User: A tryptophan lies among the strands and loops of a site on the head-to-tail stopper protein of an unclassified Jujuvirus. How does this 91-residue minibinder meet it?

Target: MRTFRQEQHRGWGNTIDWSTPPGEVRRGVRRRKVVVGRLVGWLPSKPDVGDRVVTPMKSGRNAIFEVTAVEHAPSVWDMFWADVRLLGYEGEAIAS

Starting binder: GLPINAIRRAAEKSSLEKPKSAMLKFLKEKEAQGKSELSMKDLREFARKALREHGVSFDELLQFSDSMRQNGYIEIASHVLKAVSFVRDQQ

In silico complex, binder last:
Amino acid sequence: MRTFRQEQHRGWGNTIDWSTPPGEVRRGVRRRKVVVGRLVGWLPSKPDVGDRVVTPMKSGRNAIFEVTAVEHAPSVWDMFWADVRLLGYEGEAIAS
Amino acid sequence: GLPINAIRRAAEKSSLEKPKSAMLKFLKEKEAQGKSELSMKDLREFARKALREHGVSFDELLQFSDSMRQNGYIEIASHVLKAVSFVRDQQ
Repeated sequence: MRTFRQEQHRGWGNTIDWSTPPGEVRRGVRRRKVVVGRLVGWLPSKPDVGDRVVTPMKSGRNAIFEVTAVEHAPSVWDMFWADVRLLGYEGEAIAS
Repeated sequence: GLPINAIRRAAEKSSLEKPKSAMLKFLKEKEAQGKSELSMKDLREFARKALREHGVSFDELLQFSDSMRQNGYIEIASHVLKAVSFVRDQQ
């Protein structure tokens, strides 16, 4: 498991950004509310399922997301999309 | 929004002729409408037109955004990538 901090990947040439901002959906057989989103960008180290992305929120707190799926562009070696789910916030108990 | 002149400079540096030509034509059309900047909605419109009207594939649009990044136009490249990604996800 690796943790990518979005603020450390705002550098020119490798970025992590939201293609779909985080939002609530109902998921699973019990239809639990989860917060999900999709990231897009360029990362030479390529994220994997189970990795974490930490991103600052407007509140000044950092949200912790888990990568649940990854897609890589067919002809751009470091370009990716990642589906993520919210685990919690830094400094607070994480649900899993 | 992104200034049209900045987007034009980024597009002109690309060696990918098909998406480059589509973008330059789109910018001329928007300037004719009196615009000096493009919103994210405008960039999504560009992506749709490139795919539907100019024979540019999704992968060619990804390569186009990457060529702008490699040439140092990071902000423009990121906005184009976000627009192209949104359009693909809506299909």

Expert: That tryptophan is the target's W42, which shares the site with W81 and M79. The binder covers this patch with helices 4 and 5. Every structure here is computed, as is every verdict on binding; nothing is measured. Each round is compared with the parent, the best design so far.

User: In your opinion, do the replacements D59V and S65A push affinity up or down?

Expert: Down, and sharply, in the prediction. Both are on helix 4, where D59 rests against the target's P74 and hydrogen-bonds to its S75, while S65 only grazes its W42 and M79. Valine cannot make that side-chain bond, which may matter, but the variant has no reliable docked structure to check.

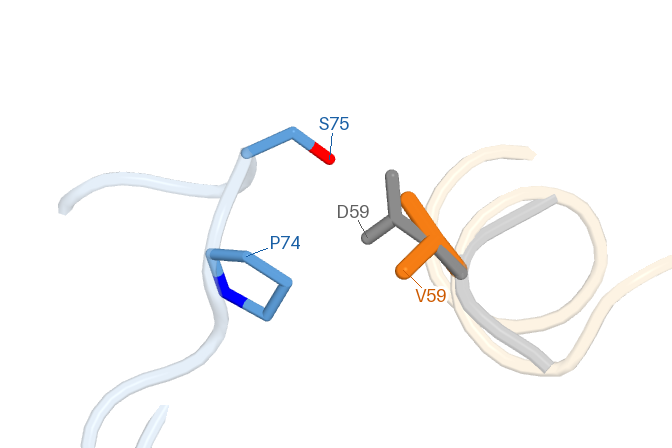
D59V near the target's P74 and S75, overlaid on the parent's pose, with the old side chain gray, the new one orange and target residues blue. Throughout, dashed lines are the polar contacts of just the one model drawn; the discussion ignores those that don't recur across predictions.

User: I'm thinking about L62V with L81Y. Worth it?

Expert: Probably not; binding is predicted to fall steeply. L62, on helix 4, touches the target's M79 and W81, and L81, on helix 5, sits against its V40, W42 and M79. No dependable complex emerges. Shortening one leucine and enlarging the other may spoil a close hydrophobic fit.

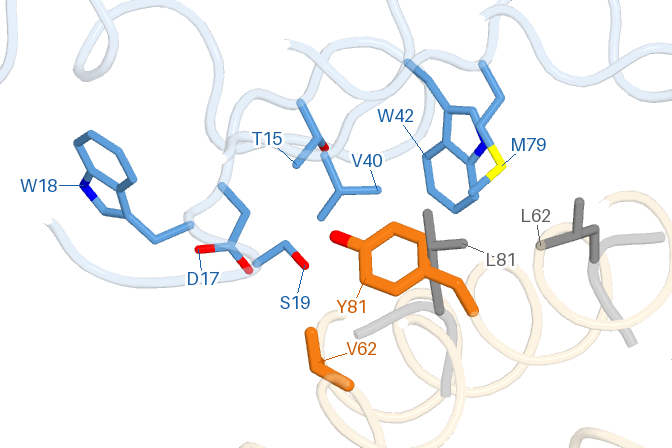
L62V and L81Y, with target residues including V40, W42 and M79.

User: Does the D66E and D89F variant bind less well than the parent?

Expert: Yes, far less well, by prediction. D66 hydrogen-bonds to the target's W42, and D89 forms a salt bridge with its R38. Glutamate's extra length could misplace the first link, and phenylalanine has no charge for the second, though the new arrangement is uncertain.

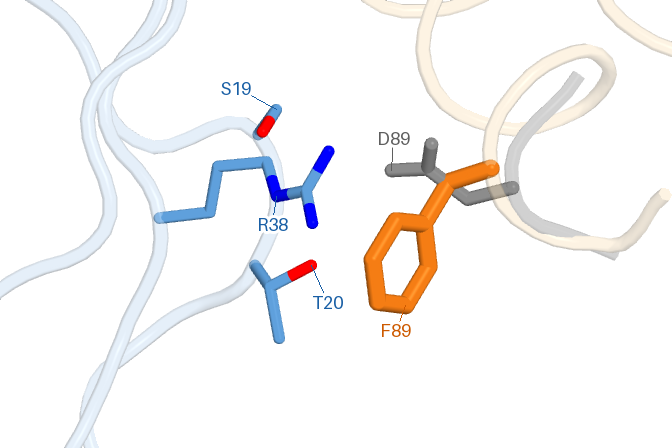
D89F overlaid on the parent's pose, near the target's S19, T20 and R38.

User: With R69L and I74S, does the binder become less sticky?

Expert: Yes, it is expected to be much less sticky. R69 leans on the target's W42, hydrogen-bonds to its G13 backbone and pairs with its D78; I74 touches its W12. Leucine gives up the charge and serine the hydrophobic bulk. With no credible pose, either could be responsible.

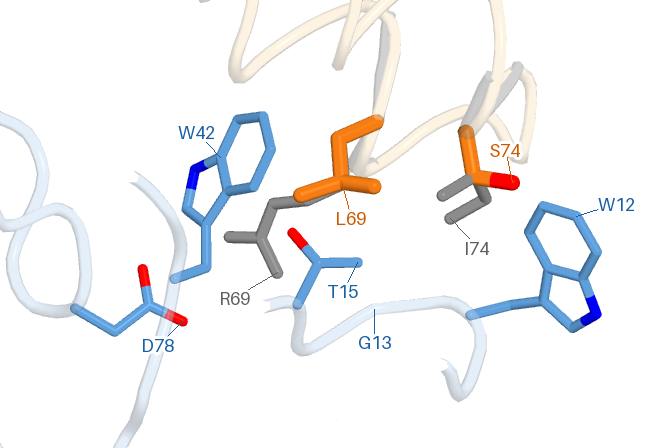
R69L and I74S overlaid on the parent's pose, near the target's W12, G13, W42 and D78.

User: Assess whether Q70K damages binding.

Expert: It does; predicted binding suffers badly. Q70, on helix 4, has no lasting contact with the target, and the variant cannot be placed with confidence. The contacts don't explain this one.

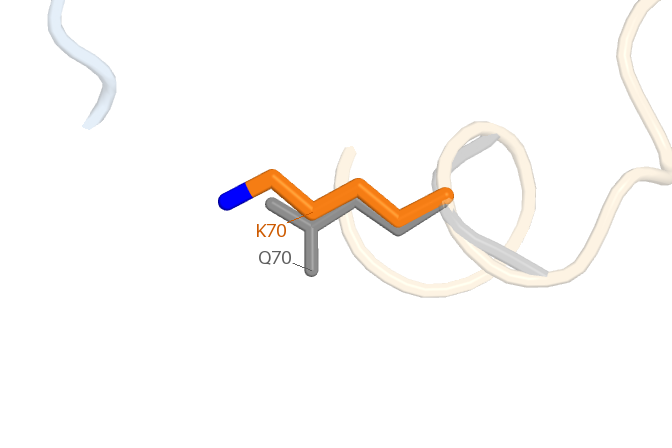
Q70K overlaid on the parent's pose, with no target residue close enough to draw.

User: Which direction does affinity move with L81Y and K82R?

Expert: Far downward, as modelled. L81 sits in the target's hydrophobic patch, and K82 forms a salt bridge with its D17. Arginine keeps the charge, so suspicion falls on the bulky tyrosine, which has now appeared twice without a trustworthy pose. It is never tested alone, however.

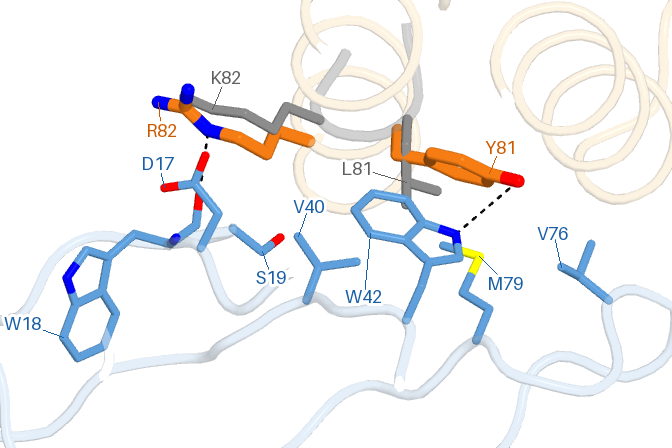
L81Y and K82R, with target residues including D17, V40, W42 and M79.

User: Would you say I74H with E75L pushes affinity up or down?

Expert: Up, in the prediction, so this becomes the parent. On helix 5, I74 touches the target's W12, whereas H74 lies against its G11 and G13. A flat ring may suit that glycine-rich loop. Position 75 makes no steady contact before or after, but an indirect contribution remains possible.

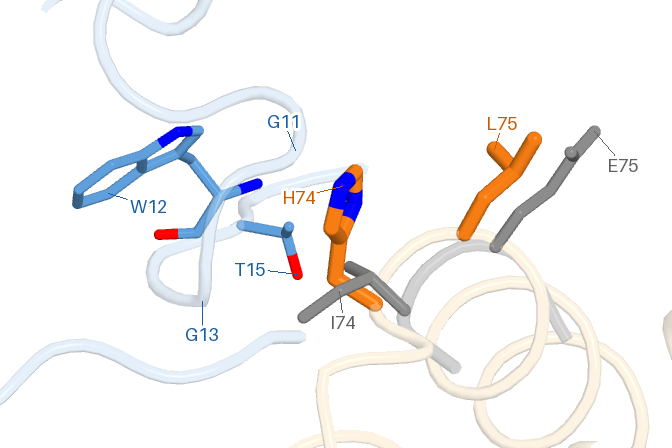
I74H and E75L near the target's G11, W12, G13 and T15.

User: Is L62Y with S85E worth it?

Expert: Probably not; binding is predicted to fall. Y62 keeps leucine's contacts with the target's M79 and W81. On helix 5, E85 keeps serine's hydrogen bond to the target's W81 and adds one to its S19. Elsewhere, bonds come and go, and the binder's F58 leaves W81. An added hydrogen bond evidently guarantees nothing.

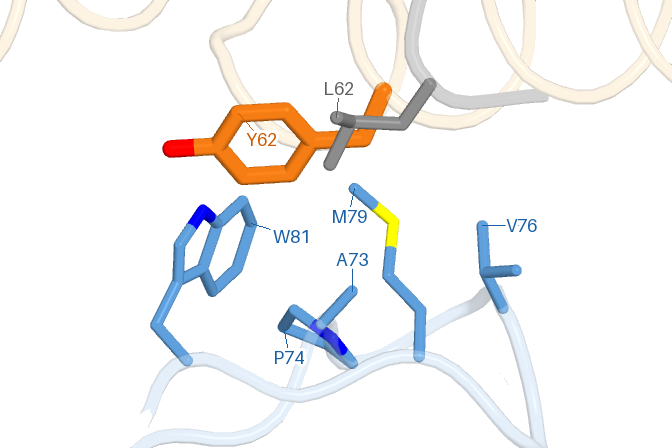
L62Y with the target's A73, P74, V76, M79 and W81.

User: Does L62Q bind less well than the parent?

Expert: Yes, the computed loss is large, and no convincing complex forms. L62 lies against the target's M79 and W81, and a polar amide is probably a poor partner for those hydrophobic side chains.

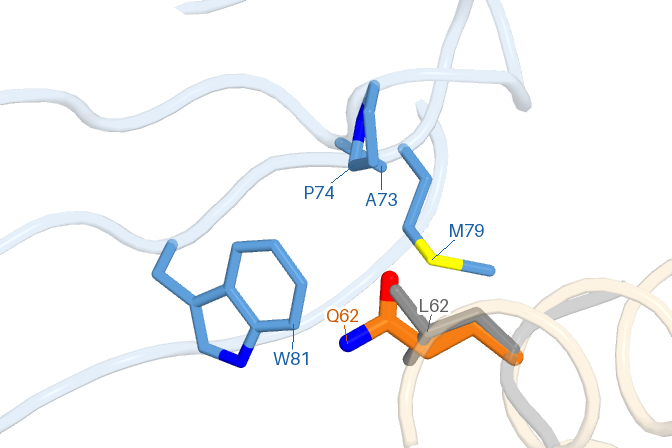
L62Q overlaid on the parent's pose, near the target's A73, P74, M79 and W81.

User: Do D59L and L62W make the binder less sticky?

Expert: Yes, far less sticky in the model, with no settled pose. Leucine cannot reproduce D59's side-chain bond to the target's S75, and tryptophan may be too large for the place L62 fills beside the target's M79 and W81. The two effects cannot be separated.

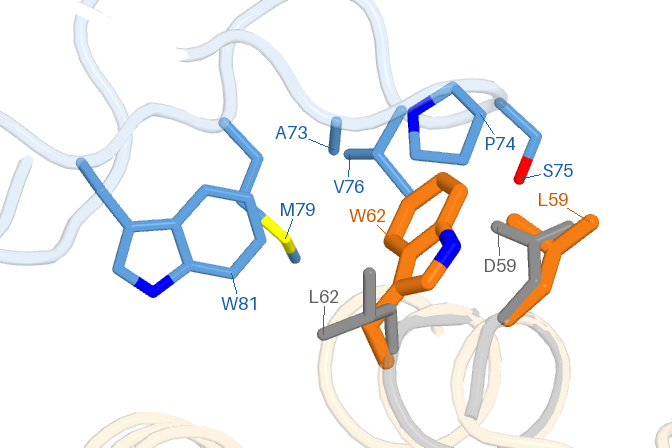
D59L and L62W overlaid on the parent's pose, near target residues including S75, M79 and W81.

User: Assess whether L62Y with S85T damages binding.

Expert: It doesn't; predicted binding improves, and both replacements are carried forward. Y62 still covers the target's M79 and W81 and now reaches its A73 and P74. T85 keeps the hydrogen bond to the target's W81 and also nestles against that ring and S19. Only position 85 differs from the earlier L62Y variant, so alongside tyrosine, threonine is favored over glutamate, perhaps for being compact and uncharged.

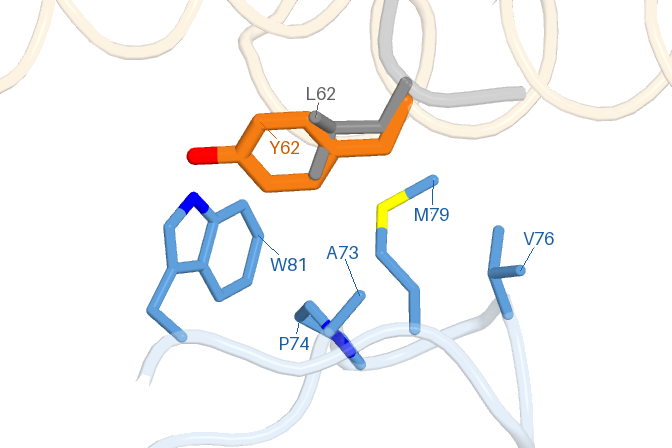
L62Y beside the target's A73, P74, V76, M79 and W81.

User: Which way does affinity move with P19A?

Expert: Essentially nowhere, by prediction, so the parent stays. This position is on helix 2, where neither proline nor alanine steadily touches the target.

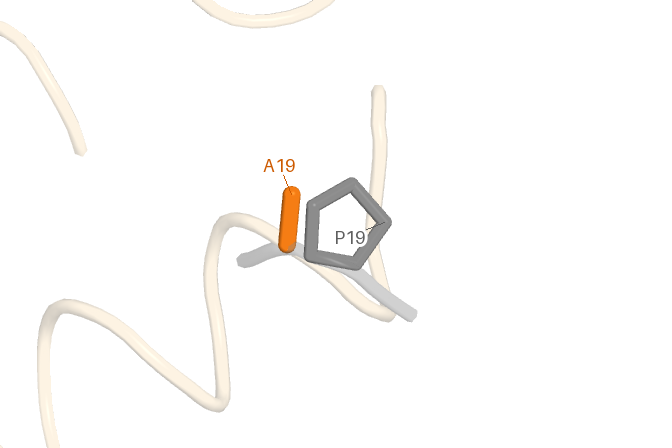
P19A, with no target residue near enough to draw.

User: What is your view of S78M: affinity up or down?

Expert: Up, as computed, making this the new parent. On helix 5, S78 only brushes the target's T15, D17 and W42. M78 stretches along the target's N14, T15, I16 and D17 and meets its V40 and W42. The binder's H74 also picks up N14, while R69 lets go of G13. This replacement comes alone and earns the credit, probably by filling space that serine leaves empty.

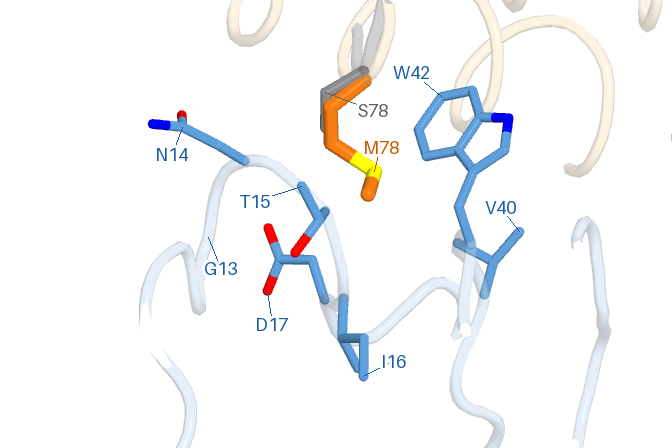
S78M with target residues including N14, T15, I16, D17, V40 and W42.

User: I'm considering D59L with M78H. Worth it?

Expert: Probably not; a large drop is predicted. L59 stays against the target's P74 and S75 but can hydrogen-bond only through its backbone. H78 bonds to the target's D17 while giving up methionine's other contacts, including V40 and W42. Both losses plausibly contribute.

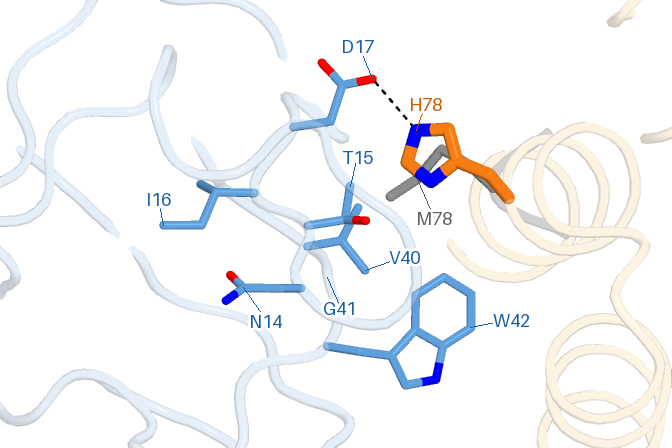
M78H with target residues including D17, V40 and W42.

User: Does the M78L and K82A variant bind less well than the parent?

Expert: Yes, it is predicted to bind much less well. L78 retains much of methionine's footprint but misses the target's N14 and V40. A82 loses the salt bridge to the target's D17 and makes no steady contact. Shorter reach, lost charge or both could explain it.

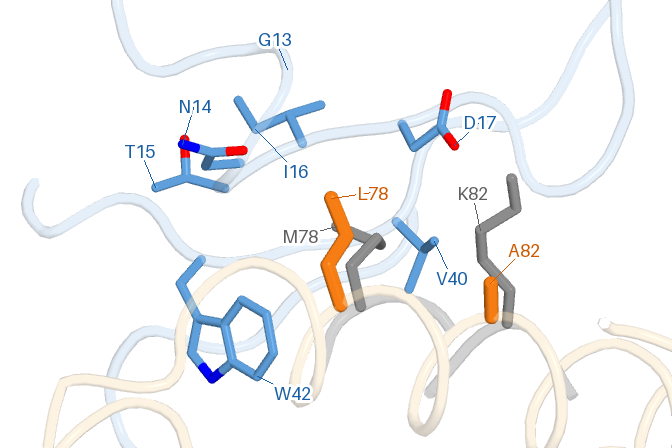
M78L and K82A, with target residues including N14, D17, V40 and W42.

User: Does the binder become less sticky with M78A and K82G?

Expert: Yes, markedly so in the prediction. Both small residues merely skim the target, so methionine's broad contact and lysine's salt bridge are gone. The binder's D59 and Y62 also slip off the target's P74. Glycine may additionally loosen helix 5.

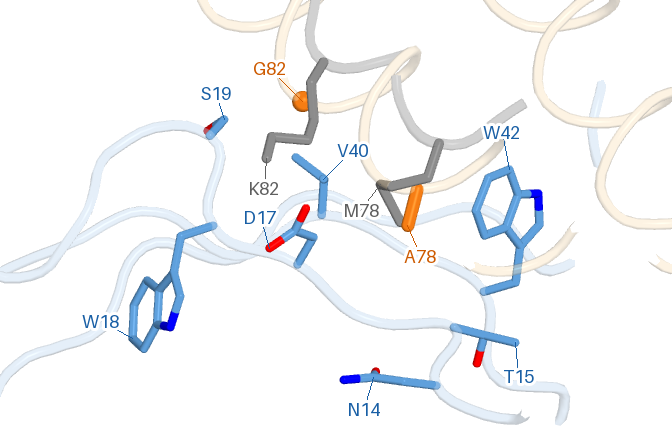
M78A and K82G, with target residues including D17, W18, V40 and W42.

User: Assess whether L81Q with R88S damages binding.

Expert: It does; modelled binding suffers heavily, with no reliable pose. Glutamine brings a polar group to L81's place against the target's V40, W42 and M79. Serine cannot replace R88's salt bridge to the target's E71 or its contact with W81. Either could be costly.

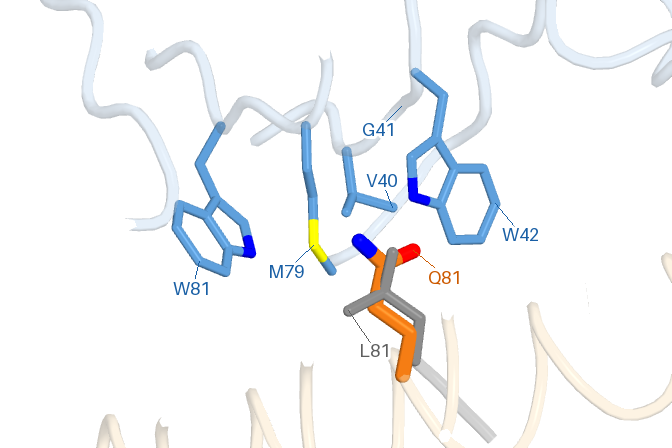
L81Q overlaid on the parent's pose, near the target's V40, G41, W42, M79 and W81.

User: So which design comes out best, and what does this target want?

Expert: The best carries L62Y, I74H, E75L, S78M and S85T. It is predicted to bind far better than the start, with a confidently modelled interface.

Final binder: GLPINAIRRAAEKSSLEKPKSAMLKFLKEKEAQGKSELSMKDLREFARKALREHGVSFDELYQFSDSMRQNGYHLIAMHVLKAVTFVRDQQ

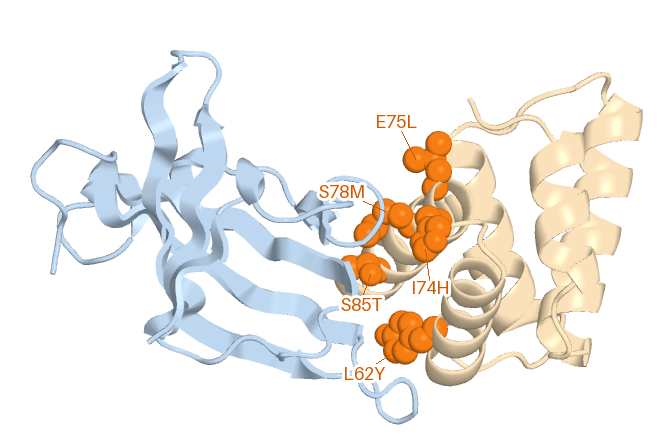
The final complex, with the target pale blue, the binder pale orange and the side chains that differ from the start as orange spheres.

The predictions favor close hydrophobic cover of the target's V40, W42, M79 and W81. On the binder, that means a long, flexible methionine at 78, leucine at 81, and tyrosine at 62 paired with threonine at 85. Histidine at 74, introduced with L75, sits against the neighboring target loop.

Around that core, they favor keeping the polar partners: the binder's D59 with the target's S75, D66 with W42, R69 with D78, K82 with D17, R88 with E71, and D89 with R38. These were only ever replaced in company, so their individual worth is uncertain.

The predictions argue against glutamine at 62, lysine at 70, and glutamate at 85 alongside Y62. Less directly, they discourage valine or tryptophan at 62, tyrosine or glutamine at 81, shorter or polar residues at 78, and replacements that strip away the surrounding hydrogen bonds and salt bridges.